Q: A valine on a helix, ringed by binder side chains, marks this site on ribose-5-phosphate isomerase from Phycisphaerales.

The target is: MKIALACDHAGFAIKQQVIEQLVTLGCDILDLGASEYDANDDYPDFAQRIAVAISSKQVTRGIILCGTGVGAVIAANKFKGVYACLCHDPYTAQQAVINNDLNLLCIGSMTIGKAVLDQVIHAFVTAQWGDIPRHARRLKMIQELEAKQFG

The starting minibinder is: GRIIRLLQDLRREAAAVVRRLGPDAEPEAYLREMEGSPGERALVAYLRERLGMSAARAEDYVRRQARVDAEDIARQQ

Here is the predicted structure of the unmutated complex.
Amino acid sequence: MKIALACDHAGFAIKQQVIEQLVTLGCDILDLGASEYDANDDYPDFAQRIAVAISSKQVTRGIILCGTGVGAVIAANKFKGVYACLCHDPYTAQQAVINNDLNLLCIGSMTIGKAVLDQVIHAFVTAQWGDIPRHARRLKMIQELEAKQFG
Amino acid sequence: GRIIRLLQDLRREAAAVVRRLGPDAEPEAYLREMEGSPGERALVAYLRERLGMSAARAEDYVRRQARVDAEDIARQQ
Repeated sequence: MKIALACDHAGFAIKQQVIEQLVTLGCDILDLGASEYDANDDYPDFAQRIAVAISSKQVTRGIILCGTGVGAVIAANKFKGVYACLCHDPYTAQQAVINNDLNLLCIGSMTIGKAVLDQVIHAFVTAQWGDIPRHARRLKMIQELEAKQFG
Repeated sequence: GRIIRLLQDLRREAAAVVRRLGPDAEPEAYLREMEGSPGERALVAYLRERLGMSAARAEDYVRRQARVDAEDIARQQ
């Protein structure tokens, strides 16, 4: 699986651990920055890069790393076809993919426990859309809402 | 982190190869040009020594990552 990865300066602290887990899982990485720590960078720029990579189908899924991840979720969900969520436990990460077709995992470096981080990434990467009729119907309703609101 | 730099180095090598061969070359031509490069060897060594991968798995991963990098760069040209 090809995965886009983005982070701001706050997310940079966990970037190496995330990359190593993705490599261990056999994921190819599109690194959208930051390439190095830059105290002056801004998470909306990285949220835009990764949201565009997902919405243009350059990748199927992405991971964005920030301080809390809250702002990144808000910013990324402004893009059509991007379904972003904060997941700091493996059950939520897995269920979000199976039930809601989550395509952008948002993680806060200040929030996530390092011991659980690899489990969250594993759950997100290995889970597949369940295509269960009731979840597919609700996802279609969300897509229709999106189409009406964003044009 | 060291793996971040190793991936950046591999991508820089891929960019240099795409510049030499042009964006319309077959993906296999990029891979042949990159085969055994310093960036590939360094990343394979890291995957084996730090992540405990077998030689075959590490080499397969690095070749796939190099292909992804070269194809992305060629598409952007």

What do the outcomes rest on?

A: Every structure and outcome reflects a computed view of the interface, with nothing measured in a lab. Each trial is compared with the current lead, initially the starting design. Residues belong to the binder unless marked as the target's.

Q: Does I3K with D72S bring stronger binding?

A: No, predicted binding weakens greatly. I3, on helix 1, rests against target Q16, I19 and E20, while D72, on helix 4, forms a salt bridge with target K2. The variant cannot be placed reliably. Burying a charge, losing the bridge, or both may be responsible.

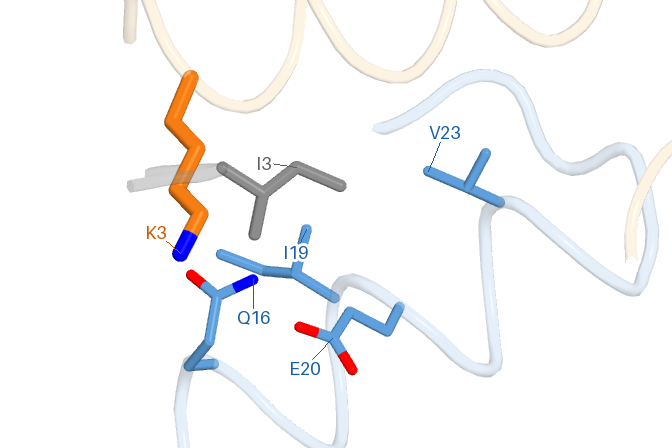
I3K beside target Q16, I19, E20 and V23, with the old side chain gray, the new orange and target residues blue. These views use one predicted model apiece and draw its polar contacts as dashes; only those that persist from model to model count as bonds in the text.

Q: Does the Q8R, M53F variant bind less or more avidly?

A: More avidly, by prediction, and it becomes the current lead. R8 gives up a hydrogen bond to the target's S35 backbone, but loop residue F53 covers target V23 and T24, where methionine reaches only V23. The broader ring plausibly helps, though neither replacement is tested alone.

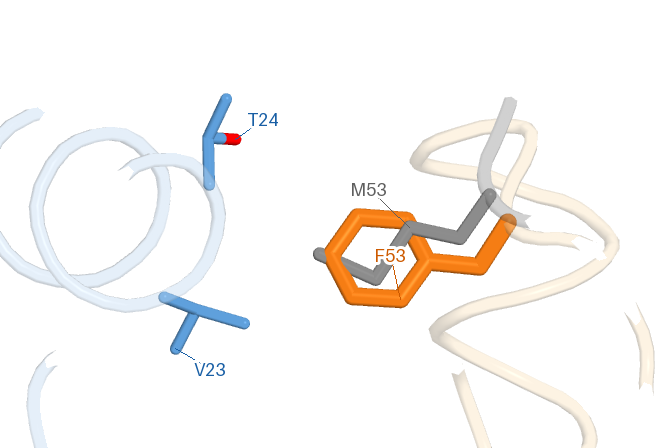
M53F beside target V23 and T24.

Q: L7V, Y46R, Y61I and V68Y together would impair recognition. True?

A: True, modelled recognition suffers badly, and no dependable pose emerges. In the current lead, L7 touches target I19, Y46 hydrogen-bonds to target E20, Y61 lies across target V23, G26 and C27, and V68 meets target K2 and D28. Any of these replacements could be responsible.

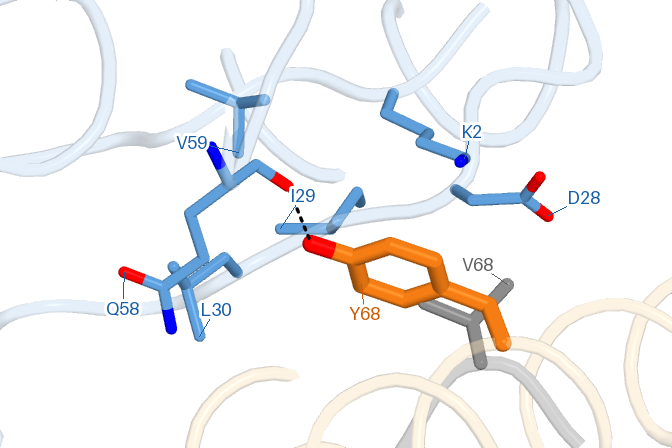
V68Y near target K2, D28 and L30.

Q: True or false: R11K, Y46F, Y61F and Q76A would cost some binding.

A: True, a large loss is predicted, with the placement uncertain. R11 and Q76 only graze the target. The missing tyrosine hydroxyls are likelier causes, since Y46 hydrogen-bonds to target E20 and Y61 to the target's C27 backbone.

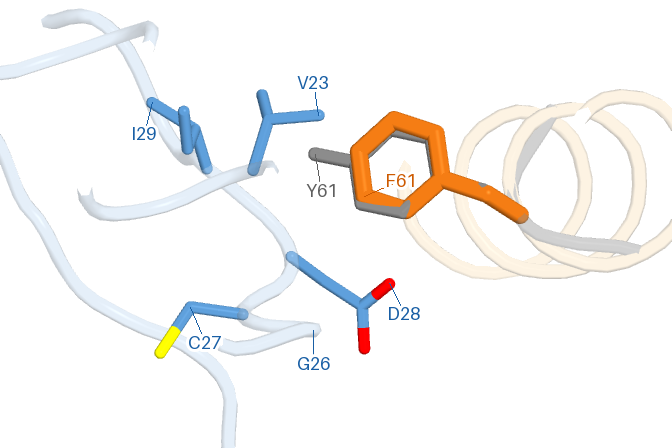
Y61F laid onto the earlier pose, near target V23 and C27.

Q: Should I prioritize a binder with I4G, L7Q, L47V and Q65I?

A: No, expected binding falls steeply, and no clear pose remains. I4, L7 and L47 supply nonpolar contact with target F12, K15, I19 and V23, which smaller or polar residues probably cannot match. Isoleucine also lacks the amide with which Q65 bonds to the target's I29 backbone.

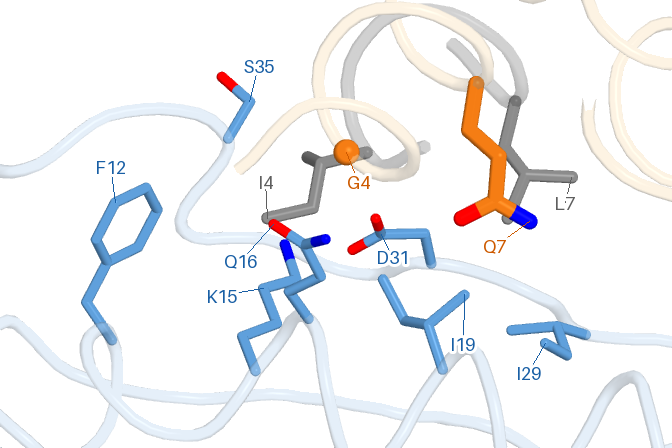
I4G and L7Q near target F12, K15 and I19.

Q: Do I3V, L51A, F53I and Y61R strengthen binding?

A: No, computed binding is far weaker. V3 loses target Q16, A51 and I53 let go of target V23 and its neighbors, and R61 replaces the tyrosine's contacts with a hydrogen bond to that valine's backbone. Uncovering this nonpolar patch is a likely cost.

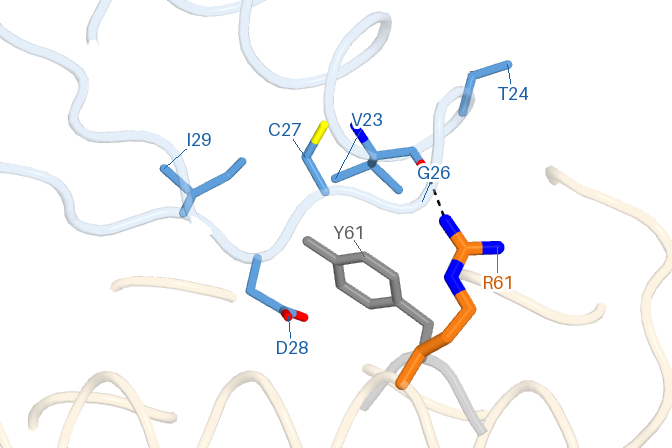
Y61R near target V23, G26 and C27.

Q: Is binding less or more avid with R8M, F53T, R57P and Q76M?

A: Much less avid, as modelled. M8 settles against target S35, but T53 loses target V23 and T24, and M76 makes no lasting contact. P57 drops the hydrogen bond to the target's T24 backbone, and proline may also distort helix 4.

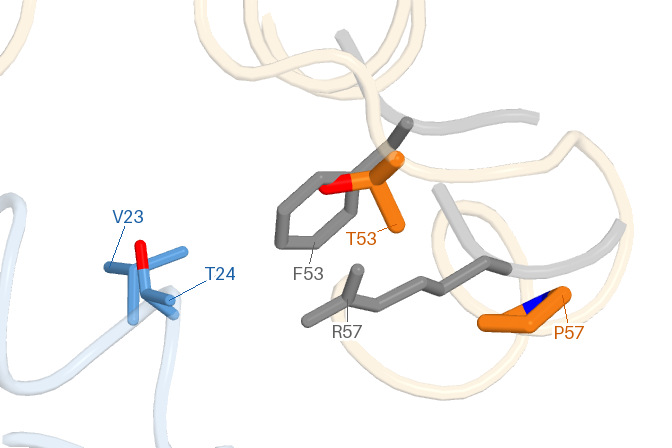
F53T and R57P near target V23 and T24.

Q: L47A with D69S would impair recognition. True?

A: True, predicted recognition declines. On helix 3, alanine no longer reaches target V23 as leucine does, and S69 loses a faint touch on target I29. Y61 also stops leaning on target C27, suggesting looser packing nearby.

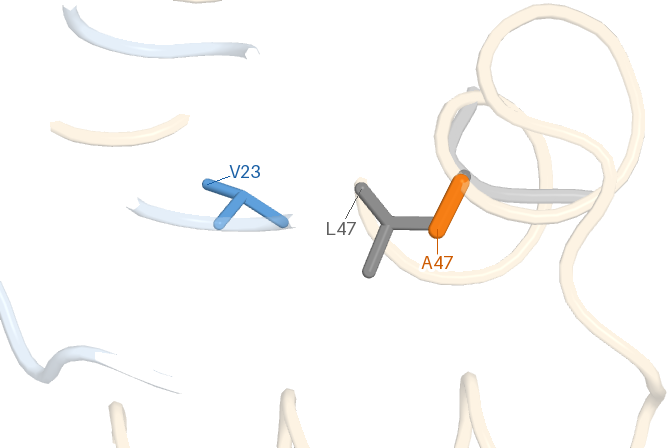
L47A near target V23.

Q: True or false: I3F with Y61I would sacrifice binding.

A: True, computed binding drops sharply, leaving no trustworthy pose. Phenylalanine may crowd I3's space beside target I19, while isoleucine cannot reproduce Y61's hydrogen bond to the target's C27 backbone.

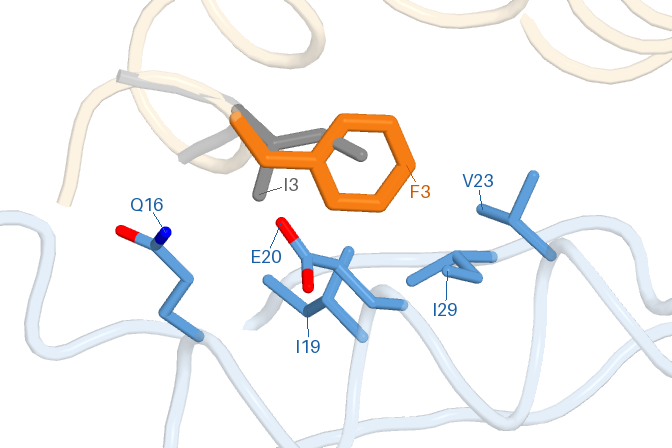
I3F laid onto the earlier pose, near target Q16, I19 and E20.

Q: Does the combination F53S, R57L, Q65N and Q76L deserve priority?

A: No, predicted binding falls a long way. The shorter amide of N65 keeps the bond to the target's I29 backbone, but S53, L57 and L76 make no stable contact. Losing the hold on target V23 and T24 probably matters most.

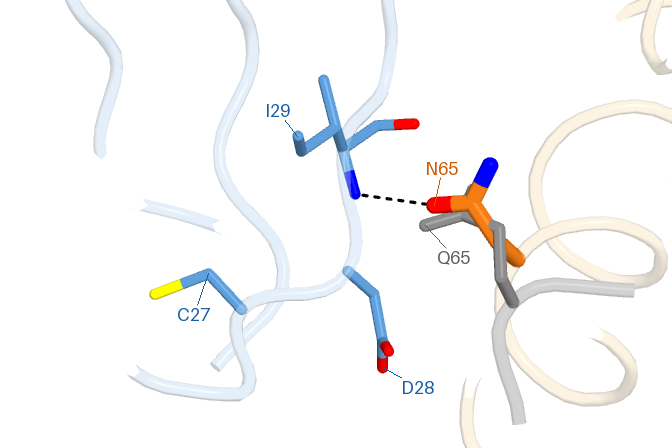
Q65N near target C27, D28 and I29.

Q: Do F53M, Y61W, V68I and Q76R yield stronger binding?

A: No, modelled binding roughly matches the current lead, which stays. W61 keeps the hydrogen bond to the target's C27 backbone, as tryptophan also combines a ring with a donor. I68 adds target L30, R76 brushes target L32 and R8 pairs with target E36, while M53 loses target T24. Gains and losses may cancel.

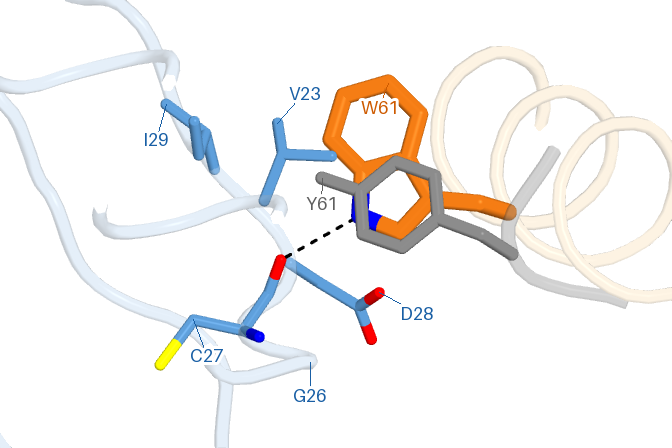
Y61W near target V23, C27 and I29.

Q: Does the E40M, Q76R variant bind less or more avidly?

A: About equally, by prediction, so it is not adopted. Position 40, on helix 3, has no regular target contact either way, and R76 trades a glancing touch on target Q58 for one on target L32.

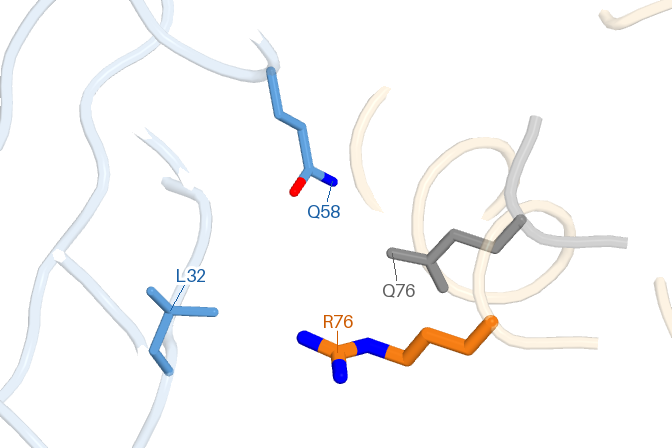
Q76R near target L32 and Q58.

Q: Y46S with Y61F would impair recognition. True?

A: True, severely so in the prediction, which finds no convincing pose. The tyrosine hydroxyls bonding to target E20 and C27 are again removed together, so their separate importance remains unknown.

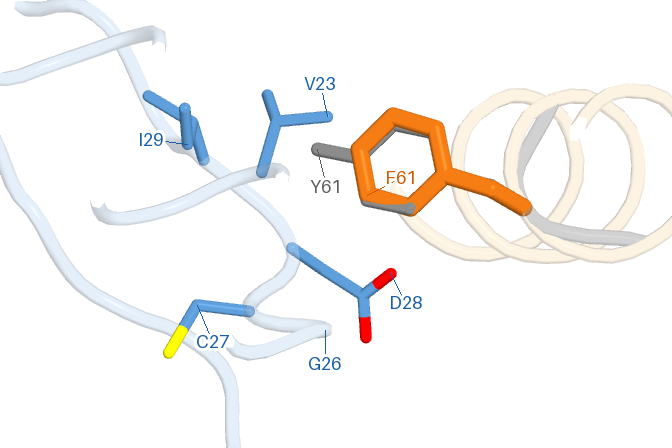
Y61F laid onto the earlier pose, near target G26 and C27.

Q: True or false: I4R with R8Q would cost binding.

A: True, some loss is expected. Both new residues hydrogen-bond to the target's S35 backbone, and R4 forms a salt bridge with target E36. Yet I3, L7 and L47 lose their packing against target Q16, I19 and V23, respectively. The added polar links apparently fail to compensate.

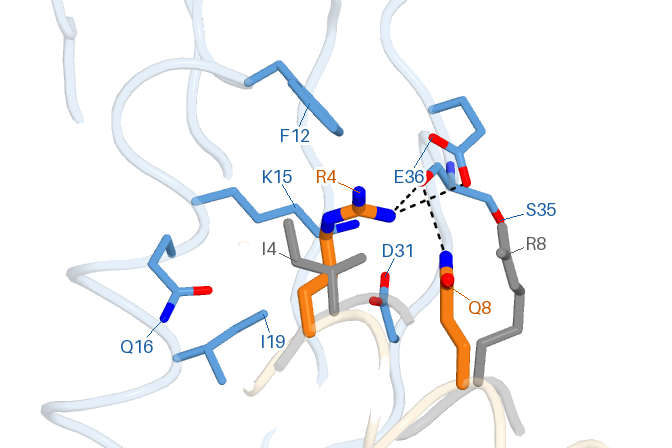
I4R and R8Q near target F12, S35 and E36.

Q: Should I prioritize I3V, F53I, V68T and D69S together?

A: No, computed binding falls heavily. T68 keeps target K2 and D28, but V3 loses target E20, S69 leaves target I29, and I53 only skims target V23. The smaller residues at 3 and 53 probably fill the interface less well.

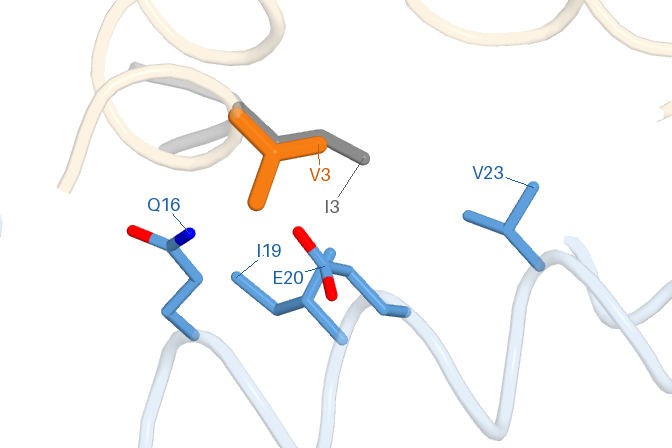
I3V near target Q16, I19 and E20.

Q: Does L7I with F53M make binding stronger?

A: No, predicted binding weakens. I7, branching closer to its backbone than leucine, hardly reaches target I19, and M53 retains target V23 but not T24. Either could contribute.

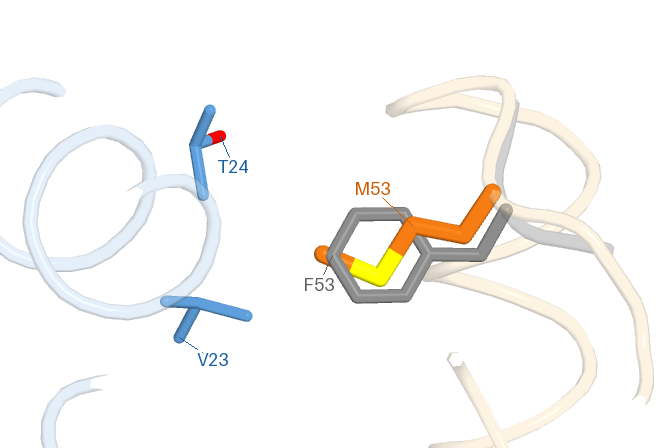
F53M beside target V23 and T24.

Q: Is binding less or more avid with E35R, E40M, D69S and Q76R?

A: More avid, as modelled, and this becomes the current lead. R35, M40 and S69 make no persistent target contact, and R76 merely grazes target L32. Elsewhere, R64 gains packing against target D28, and V68 and D72 against target L30, while D72's salt bridge disappears. E40M with Q76R is neutral, which points to E35R or D69S in this combination, but the contacts do not clearly explain the gain.

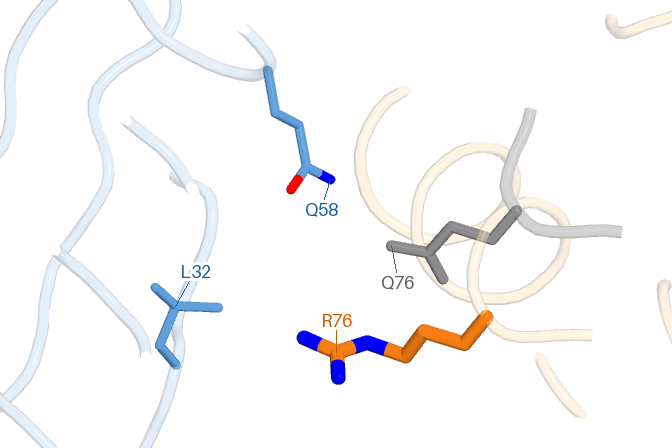
Q76R beside target L32 and Q58.

Q: L51F with F53Y would impair recognition. True?

A: True, computed recognition worsens. F51 keeps leucine's contacts with target E20 and V23, but Y53 exchanges packing for a hydrogen bond to the target's V23 backbone. R50 gains a salt bridge to target E20, while R57 loses its bond to target T24. Extra bulk or the hydroxyl may shift the fit.

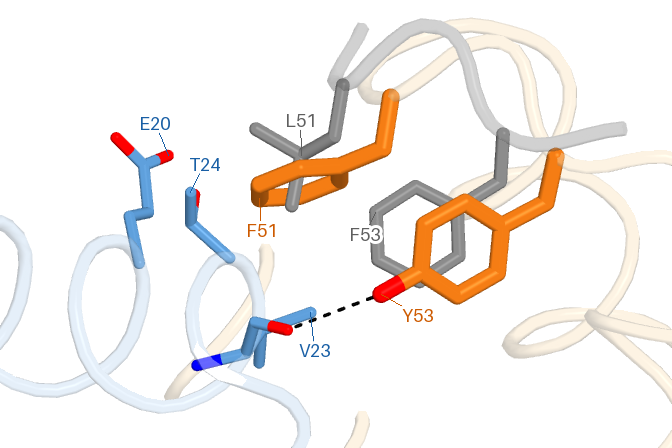
L51F and F53Y near target E20, V23 and T24.

Q: Which design is best overall?

A: The one carrying Q8R, E35R, E40M, M53F, D69S and Q76R. It has a confidently modelled interface and is predicted to bind far better than the start.

Its sequence is: GRIIRLLRDLRREAAAVVRRLGPDAEPEAYLREMRGSPGMRALVAYLRERLGFSAARAEDYVRRQARVSAEDIARRQ

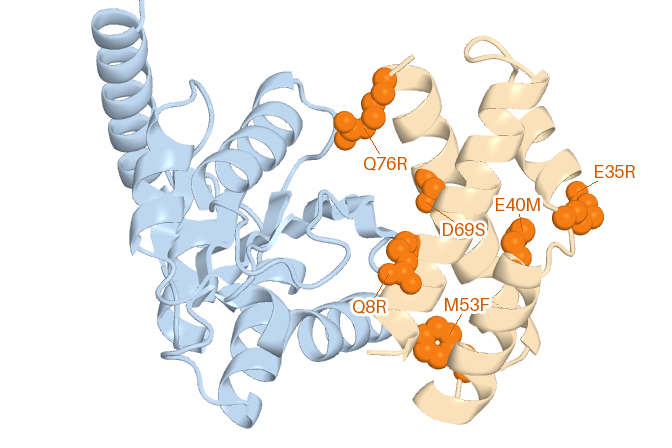
The final complex, with the target pale blue, the binder pale orange and side chains differing from the start as orange spheres.

Q: What does this target want from a binder?

A: The predictions favor nonpolar cover along the target helix bearing F12, I19 and V23, supplied by the binder's I3, I4, L7, L51 and F53, with L47 kept nearby. They also favor Y46 bonding to target E20, an aromatic hydrogen-bond donor at 61, and R57 and Q65 reaching the target's backbone. Positions 40 and 76 appear tolerant.

They argue against shrinking or charging the nonpolar residues, removing both tyrosine hydroxyls, or trading packing for extra polar bonds. Because the replacements come in groups, each preference for a single position remains an inference.